The starting design is a 119-residue nanobody that sits against the helices and a strand of its target, a RelE/ParE family toxin from a type II toxin-antitoxin system of Bacillota.

Target: MGYKVESTRLAGQDLDEILNYMVKELGSPSAAVDFVDEVDSCYARLAEMPEMYEPCRDIRLKALGYRRAVIKNYVMIYKVVQSISTVFILRFFYGGRDYEKLL

Starting binder: QLQLVESGGGLVQPGGSLRLSCEASGFAVSDAAFGWYRQAPGKQRELVAFILTNGSQAYADSVKGRFTISRDNAKNTVYLQMNSLRPEDTAIYYCAARYRRGGLWSIYWGKGTPVTVSS

In silico complex, binder last:
């Protein structure tokens, strides 16, 4: 009995923007396919082990229960809500970005 | 309620062609991003092609130039045209949609359609 993995509207939009960037701007549709495979694998691992990745380092985000997983050059921010056995995927950011200010 | 039904799989000889169909019910295919995945025995499921809501498409290197994903809004169906098939394309092929429901984005999977490429 594993956790449900749900993606927020913003996370879905972030992912769509990343994939479109890889296909159109980078001209690398193969990189986009690889990225989706990695995201799918990450979701499967989180369904089985929701706390396998580390809490965010920022004190405010850590207090909110936010965790981060690195996927290629991107960071996926998520939260575990144990009472409903659900992982919420909150955002995807480029890893070089100062994303903590955006949360 | 939300359903994806794949069809069009079967047995085909190397070099042959098949067209897989993924008919959606409960939502418009224009509102979702779609992927075709495949899983061979003993292997992990892999993405072979996707199409975003804006029409942008991408293909795995293993199928590039041989497979084409497309969308027919009038029939509410997504297709995978598979040409120049090889034995290594043998797998169960799954259609998946990423669709927003109730303010959340979720992946919905079809049951799969088997494809066998053999002499």
């Amino acid at each position: 009995m594993g956790y449900k993995v749900e993606s927020t509207r913003l996370a879905g939009q972030d992912l769509d923007e990343i994939l479109n960037y890889m296909v159109k701007e980078l001209g690398s549709p193969s990189a986009a396919v690889d990225f989706v495979d990695e995201v799918d694998s990450c979701y499967a691992r989180l369904a089985e082990m929701p706390e396998m990745y580390e809490p965010c380092r920022d004190i405010r985000l850590k207090a909110l229960g936010y965790r981060r997983a690195v996927i290629k050059n991107y960071v996926m921010i998520y939260k575990v809500v144990q009472s409903i056995s659900t992982v919420f995927i909150l955002r995807f950011f480029y890893g070089g970005r100062d994303y903590e200010k955006l949360l | 309620q939300l359903q994806l039904v794949e069809s069009g799989g079967g047995l085909v000889q190397p070099g042959g062609s098949l067209r897989l169909s993924c008919e959606a019910s409960g939502f418009a295919v224009s509102d979702a991003a779609f992927g075709w995945y495949r899983q061979a025995p003993g292997k992990q499921r892999e993405l072979v092609a996707f199409i975003l809501t804006n029409g942008s498409q991408a293909y795995a290197d293993s199928v590039k130039g041989r497979f084409t994903i497309s969308r027919d809004n009038a029939k509410n169906t997504v297709y995978l045209q598979m040409n120049s098939l090889r034995p290594e394309d043998t797998a169960i092929y799954y259609c998946a949609a990423r669709y927003r429901r109730g303010g959340l984005w979720s992946i919905y999977w079809g049951k799969g359609t088997p494809v066998t490429v053999s002499s």

The binder's CDR2 loop and framework residues Tyr37 and Leu47 cover the helices, while CDR3 pairs its backbone with the strand at target Ser7. Numbering is sequential along each chain and follows no antibody scheme. Every structure and binding outcome here is computed rather than measured. Each step mutates the template, meaning the best design so far.

## Step 1: N54I+W105F

Q: Binder Asn54 hydrogen-bonds to target Asn20, and binder Trp105 rests against target Ser7, Arg9 and Gly12. Is binding preserved in N54I+W105F?

A: It is predicted to improve, and this becomes the template. Ile54 packs against Asn20, Phe105 keeps the backbone pairing, and binder Gly103 gains a backbone hydrogen bond to Arg9. The smaller ring may let the loop settle, though either mutation could be responsible.

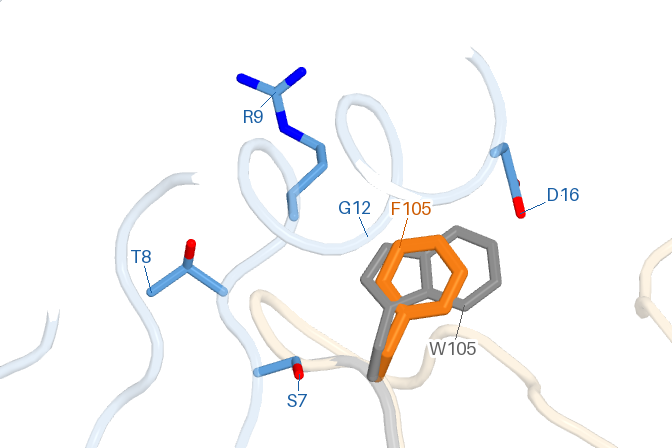
W105F, with the old side chain gray, the new one orange, and target residues including Ser7, Arg9 and Gly12 blue. Only one of the repeated predictions is pictured each time, with dashes for its possible hydrogen bonds; only those that persist from model to model count as bonds in the text.

## Step 2: F50R+S56G

Q: Binder Phe50 covers target Leu19, Ala32, Val33 and Val36, and binder Ser56 hydrogen-bonds to target Asn20. Would F50R+S56G hurt the grip?

A: Yes, predicted binding weakens greatly, with no reliable pose. Burying a charge in a hydrophobic patch is a likely cost, and glycine also removes a bonding hydroxyl.

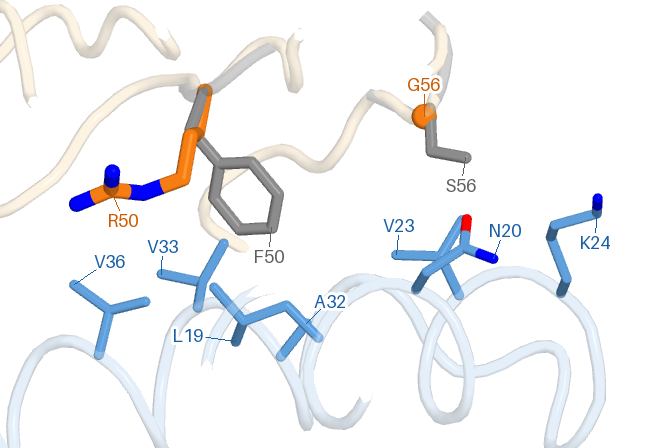
F50R+S56G on the template's pose, near target Leu19, Asn20 and Val33.

## Step 3: A58Y+Y59W

Q: Binder Ala58 sits against target Pro29, while binder Tyr59 grazes target Ser30 and Val33. Does A58Y+Y59W bind more tightly than the template?

A: No, far less tightly in the prediction, which cannot place it confidently. Both side chains grow, so either may crowd the helix.

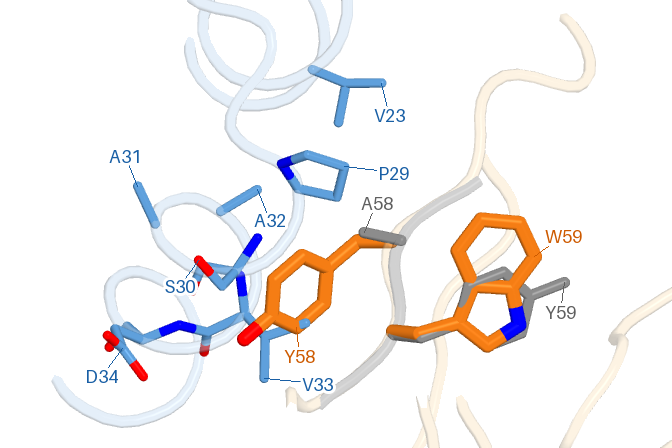
A58Y+Y59W on the template's pose, near target Pro29, Ser30 and Val33.

## Step 4: I54N

Q: Binder Ile54 leans on target Asn20. How does the reversal I54N change affinity?

A: It lowers predicted affinity, although Asn54 recovers its hydrogen bond to Asn20. That bond may gain little over bonding to water, leaving isoleucine's packing more useful in this template.

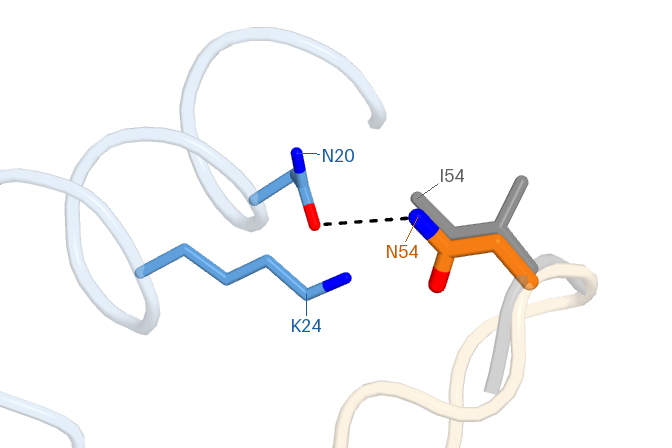
I54N beside target Asn20 and Lys24.

## Step 5: A58Y

Q: The methyl group of binder Ala58 meets target Pro29. Is binding preserved with A58Y alone?

A: No, computed binding falls sharply and no dependable pose emerges. This mutation suffices for a loss like that in step 3, probably because a ring cannot fit here.

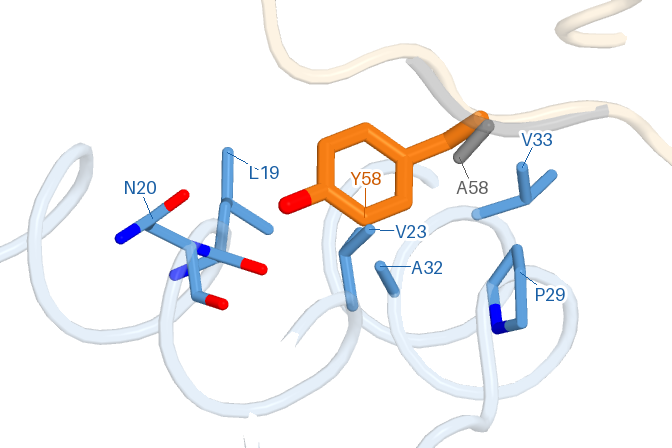
A58Y on the template's pose, near target Val23, Pro29 and Ala32.

## Step 6: R98T

Q: Binder Arg98 forms a salt bridge with target Asp16. Would R98T hurt the grip?

A: Yes, it is expected to weaken binding severely, and the pose is uncertain. Short, neutral threonine presumably cannot replace arginine's reach or charge.

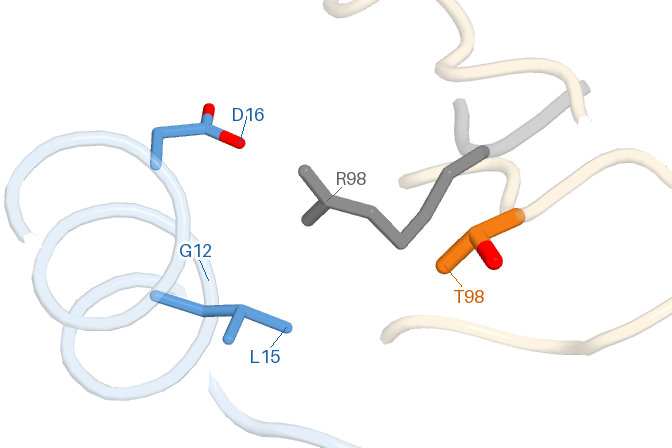
R98T beside target Gly12, Leu15 and Asp16.

## Step 7: S56D+L104Y

Q: Binder Ser56 hydrogen-bonds to target Asn20, and binder Leu104 lies against target Glu6 and Phe88. Does S56D+L104Y bind more tightly than the template?

A: No, modelled binding is far weaker, without a trustworthy pose. The added charge, the bulkier ring or both could be at fault.

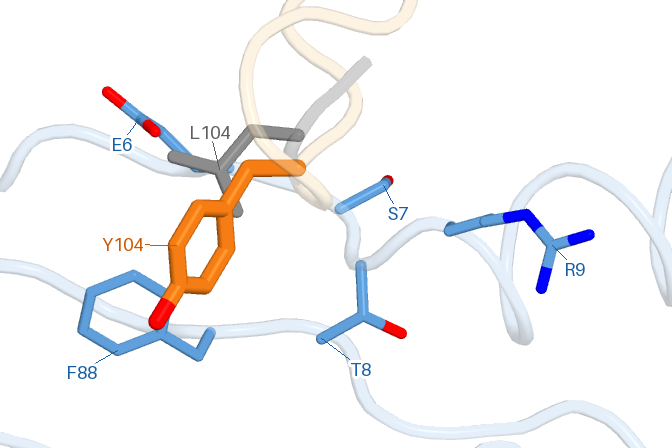
L104Y beside target Glu6, Thr8 and Phe88.

## Step 8: L104T

Q: Binder Leu104 offers a nonpolar surface to target Glu6 and Phe88. How does L104T change affinity?

A: Predicted affinity drops steeply, and the binder has no convincing placement. Threonine is probably too short and polar to cover Phe88.

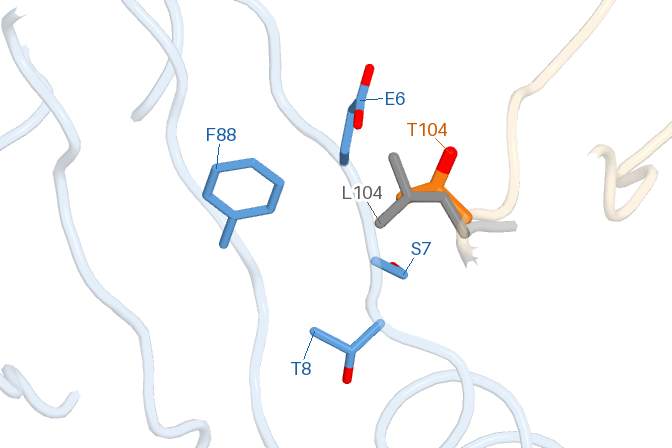
L104T beside target Glu6 and Phe88.

## Step 9: L52I+L104Y

Q: Binder Leu52 touches target Leu19 and Asn20, and binder Leu104 touches target Glu6 and Phe88. Is binding preserved in L52I+L104Y?

A: No, it is predicted to decline. Ile52 keeps only Asn20, while Tyr104 lands elsewhere, packing against target Tyr43 and hydrogen-bonding to its backbone. Binder Arg100 and Phe105 stop packing against target Arg9, with Arg100 bridging to target Asp16 instead. The new contacts apparently do not repay those lost.

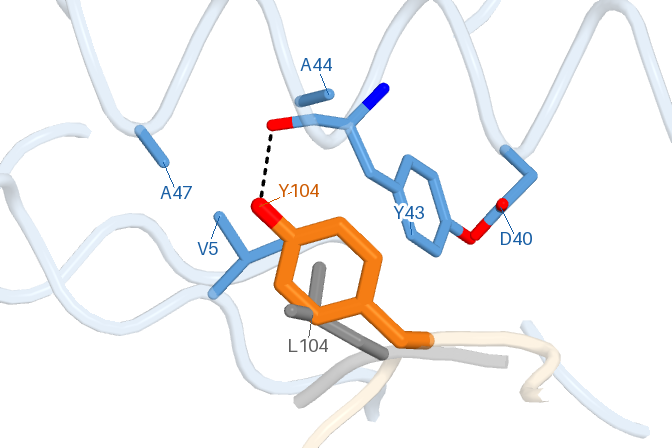
L104Y near target Asp40 and Tyr43, with the old binder laid onto the new pose.

## Step 10: L104E

Q: Binder Leu104 still contacts target Glu6 and Phe88. Would L104E hurt the grip?

A: Yes, computed binding weakens. Glu104 loses that packing and sits near Glu6, where the negative charges likely repel. The contacts do not explain why threonine fares worse still.

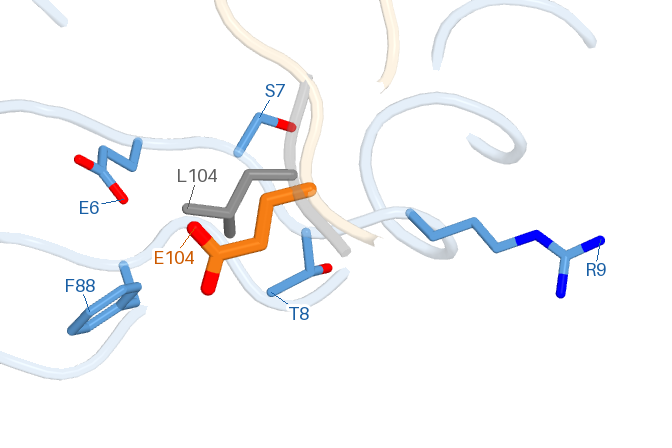
L104E beside target Glu6, Arg9 and Phe88.

## Step 11: R100L

Q: Binder Arg100 lies against target Arg9, with their positive charges close together. Does R100L bind more tightly than the template?

A: Yes, far more tightly by prediction, and it becomes the template. Leu100 still packs against Arg9, so the gain probably comes from removing repulsion while keeping contact. A target arginine has a hydrocarbon stem that can suit a nonpolar partner.

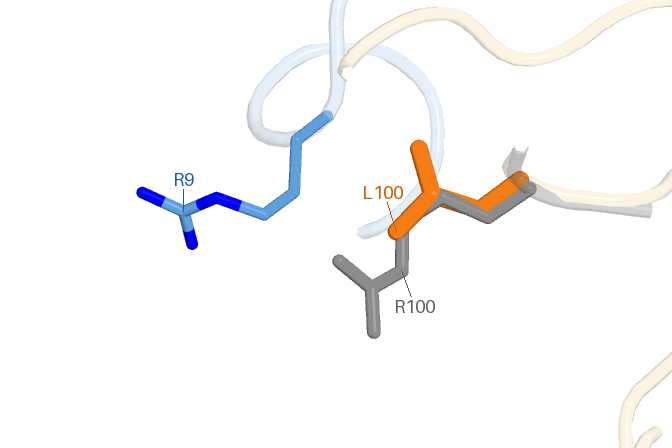
R100L beside target Arg9.

## Step 12: R98K+S106D

Q: In this template binder Arg98 only brushes target Leu15, and binder Ser106 hydrogen-bonds to target Glu6. How does R98K+S106D change affinity?

A: It greatly lowers modelled affinity. Lys98 makes a salt bridge with target Asp16, but Asp106 trades a hydrogen bond for a like charge beside Glu6. That repulsion is a plausible cause, though neither mutation is tested alone.

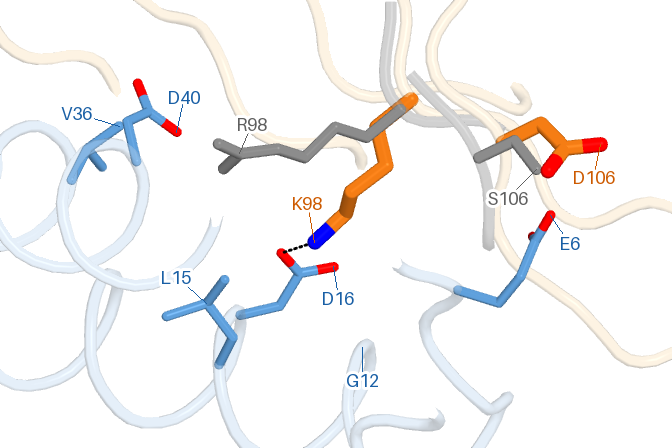
R98K+S106D beside target Glu6, Leu15 and Asp16.

## Step 13: I54N+S56T

Q: Binder Ile54 packs against target Asn20, to which binder Ser56 hydrogen-bonds. Is binding preserved in I54N+S56T?

A: Preserved and improved in the prediction, so both mutations enter the template. Both new residues hydrogen-bond to Asn20, though binder Leu52 loses contact with it. Thr56 also bonds to target Lys24 and packs against it and target Val23. Since I54N alone hurts an earlier template, threonine and its extra methyl group are the likelier source of the gain.

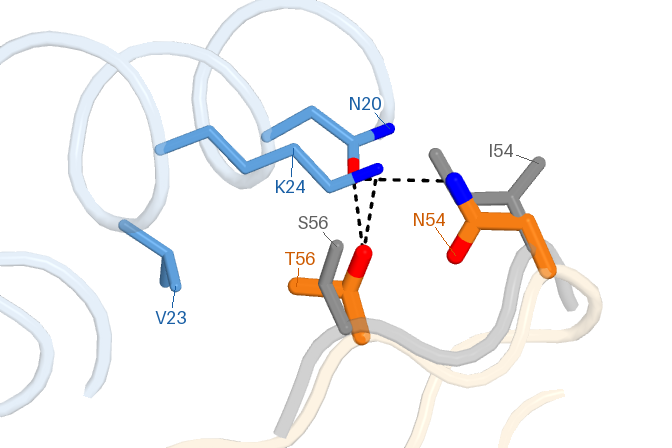
I54N+S56T beside target Asn20, Val23 and Lys24.

## Step 14: N54D+F105Y

Q: Binder Asn54 bonds to target Asn20, while binder Phe105 pairs backbones with target Ser7 and covers target Arg9 and Gly12. Would N54D+F105Y hurt the grip?

A: No, binding is expected to hold steady, and the template stays. Asp54 exchanges its hydrogen bond for a salt bridge with target Lys24, seemingly an even trade, and Tyr105 repeats phenylalanine's contacts.

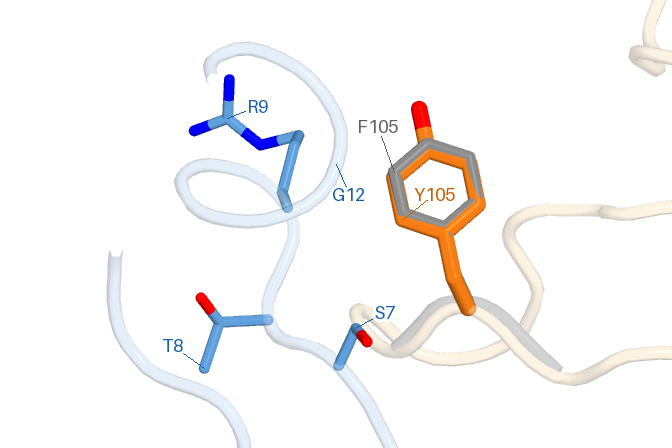
F105Y beside target Ser7, Arg9 and Gly12.

## Step 15: N54W+R98M

Q: Binder Asn54 bonds to target Asn20, and binder Arg98 again bridges to target Asp16. Does N54W+R98M bind more tightly than the template?

A: No, predicted binding is far weaker, and the pose shifts. Trp54 skims Asp16 and Met98 meets target Val36. Despite some new CDR2 contacts, binder Leu47 and Gly103 lose their backbone hydrogen bonds and binder Leu100 leaves target Arg9. Added bulk or the missing salt bridge may unseat the binder.

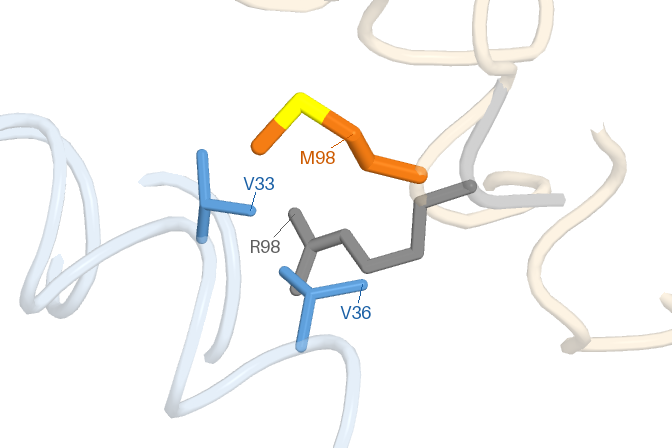
R98M near target Val33 and Val36, with the old binder laid onto the new pose.

## Step 16: F50W

Q: Binder Phe50 nestles among target Leu19, Ala32, Val33 and Val36. How does F50W change affinity?

A: Computed affinity falls a long way. Trp50 keeps only Leu19 and Val36, binder Arg98 switches from target Asp16 to Asp40, and binder Ile107 reaches target Tyr43. The larger ring seems to fit poorly, even though it is also hydrophobic.

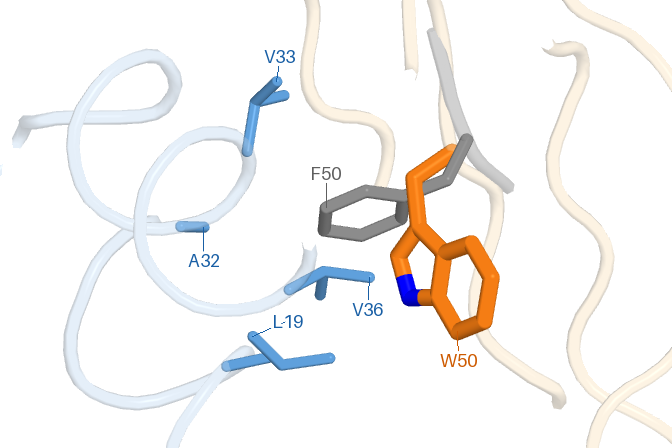
F50W beside target Leu19, Ala32, Val33 and Val36.

## Step 17: A58V+S106Y

Q: Binder Ala58 touches target Pro29, and binder Ser106 hydrogen-bonds to target Glu6. Is binding preserved in A58V+S106Y?

A: No, it is predicted to be much reduced, with no credible pose. Either larger side chain may crowd its site, and their effects cannot be separated.

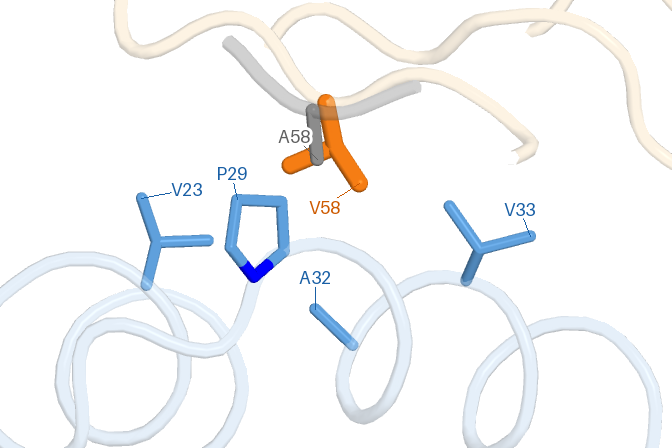
A58V beside target Val23, Pro29 and Ala32.

## What the target favors

The best design is the template from step 13, predicted to bind far better than the start. It carries S56T+R100L+W105F, with position 54 back at asparagine.

Final binder: QLQLVESGGGLVQPGGSLRLSCEASGFAVSDAAFGWYRQAPGKQRELVAFILTNGTQAYADSVKGRFTISRDNAKNTVYLQMNSLRPEDTAIYYCAARYLRGGLFSIYWGKGTPVTVSS

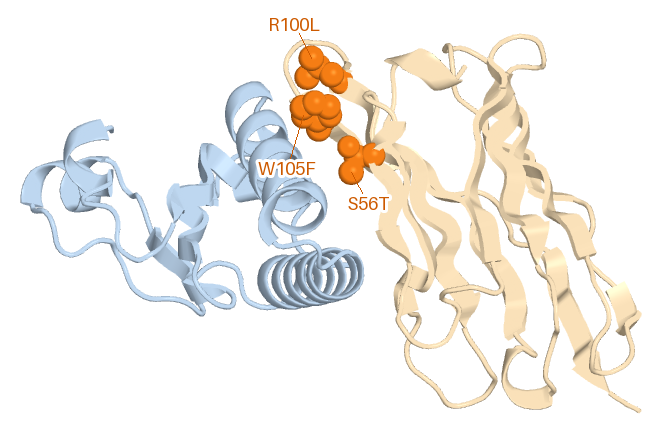
The final complex, with the target pale blue, the binder pale orange and the side chains of S56T+R100L+W105F as orange spheres.

Along the helices, the predictions favor a close fit: binder Phe50 on the hydrophobic patch, small Ala58 against target Pro29, Thr56 reaching target Asn20, Val23 and Lys24, and long, positive Arg98 near target Asp16. Binder position 54 is more permissive, with isoleucine, asparagine and aspartate all appearing in well-ranked designs. Binder Tyr37 and Leu47 add contacts but are untested.

Along the strand, they favor CDR3 backbone pairing with target Ser7 and Arg9, supported in the binder by leucines at 100 and 104, phenylalanine or tyrosine at 105, and a small hydrogen-bonding serine at 106. They disfavor like charges beside target Arg9 or Glu6, extra bulk at binder positions 50 and 58, and polar replacements for binder Leu104.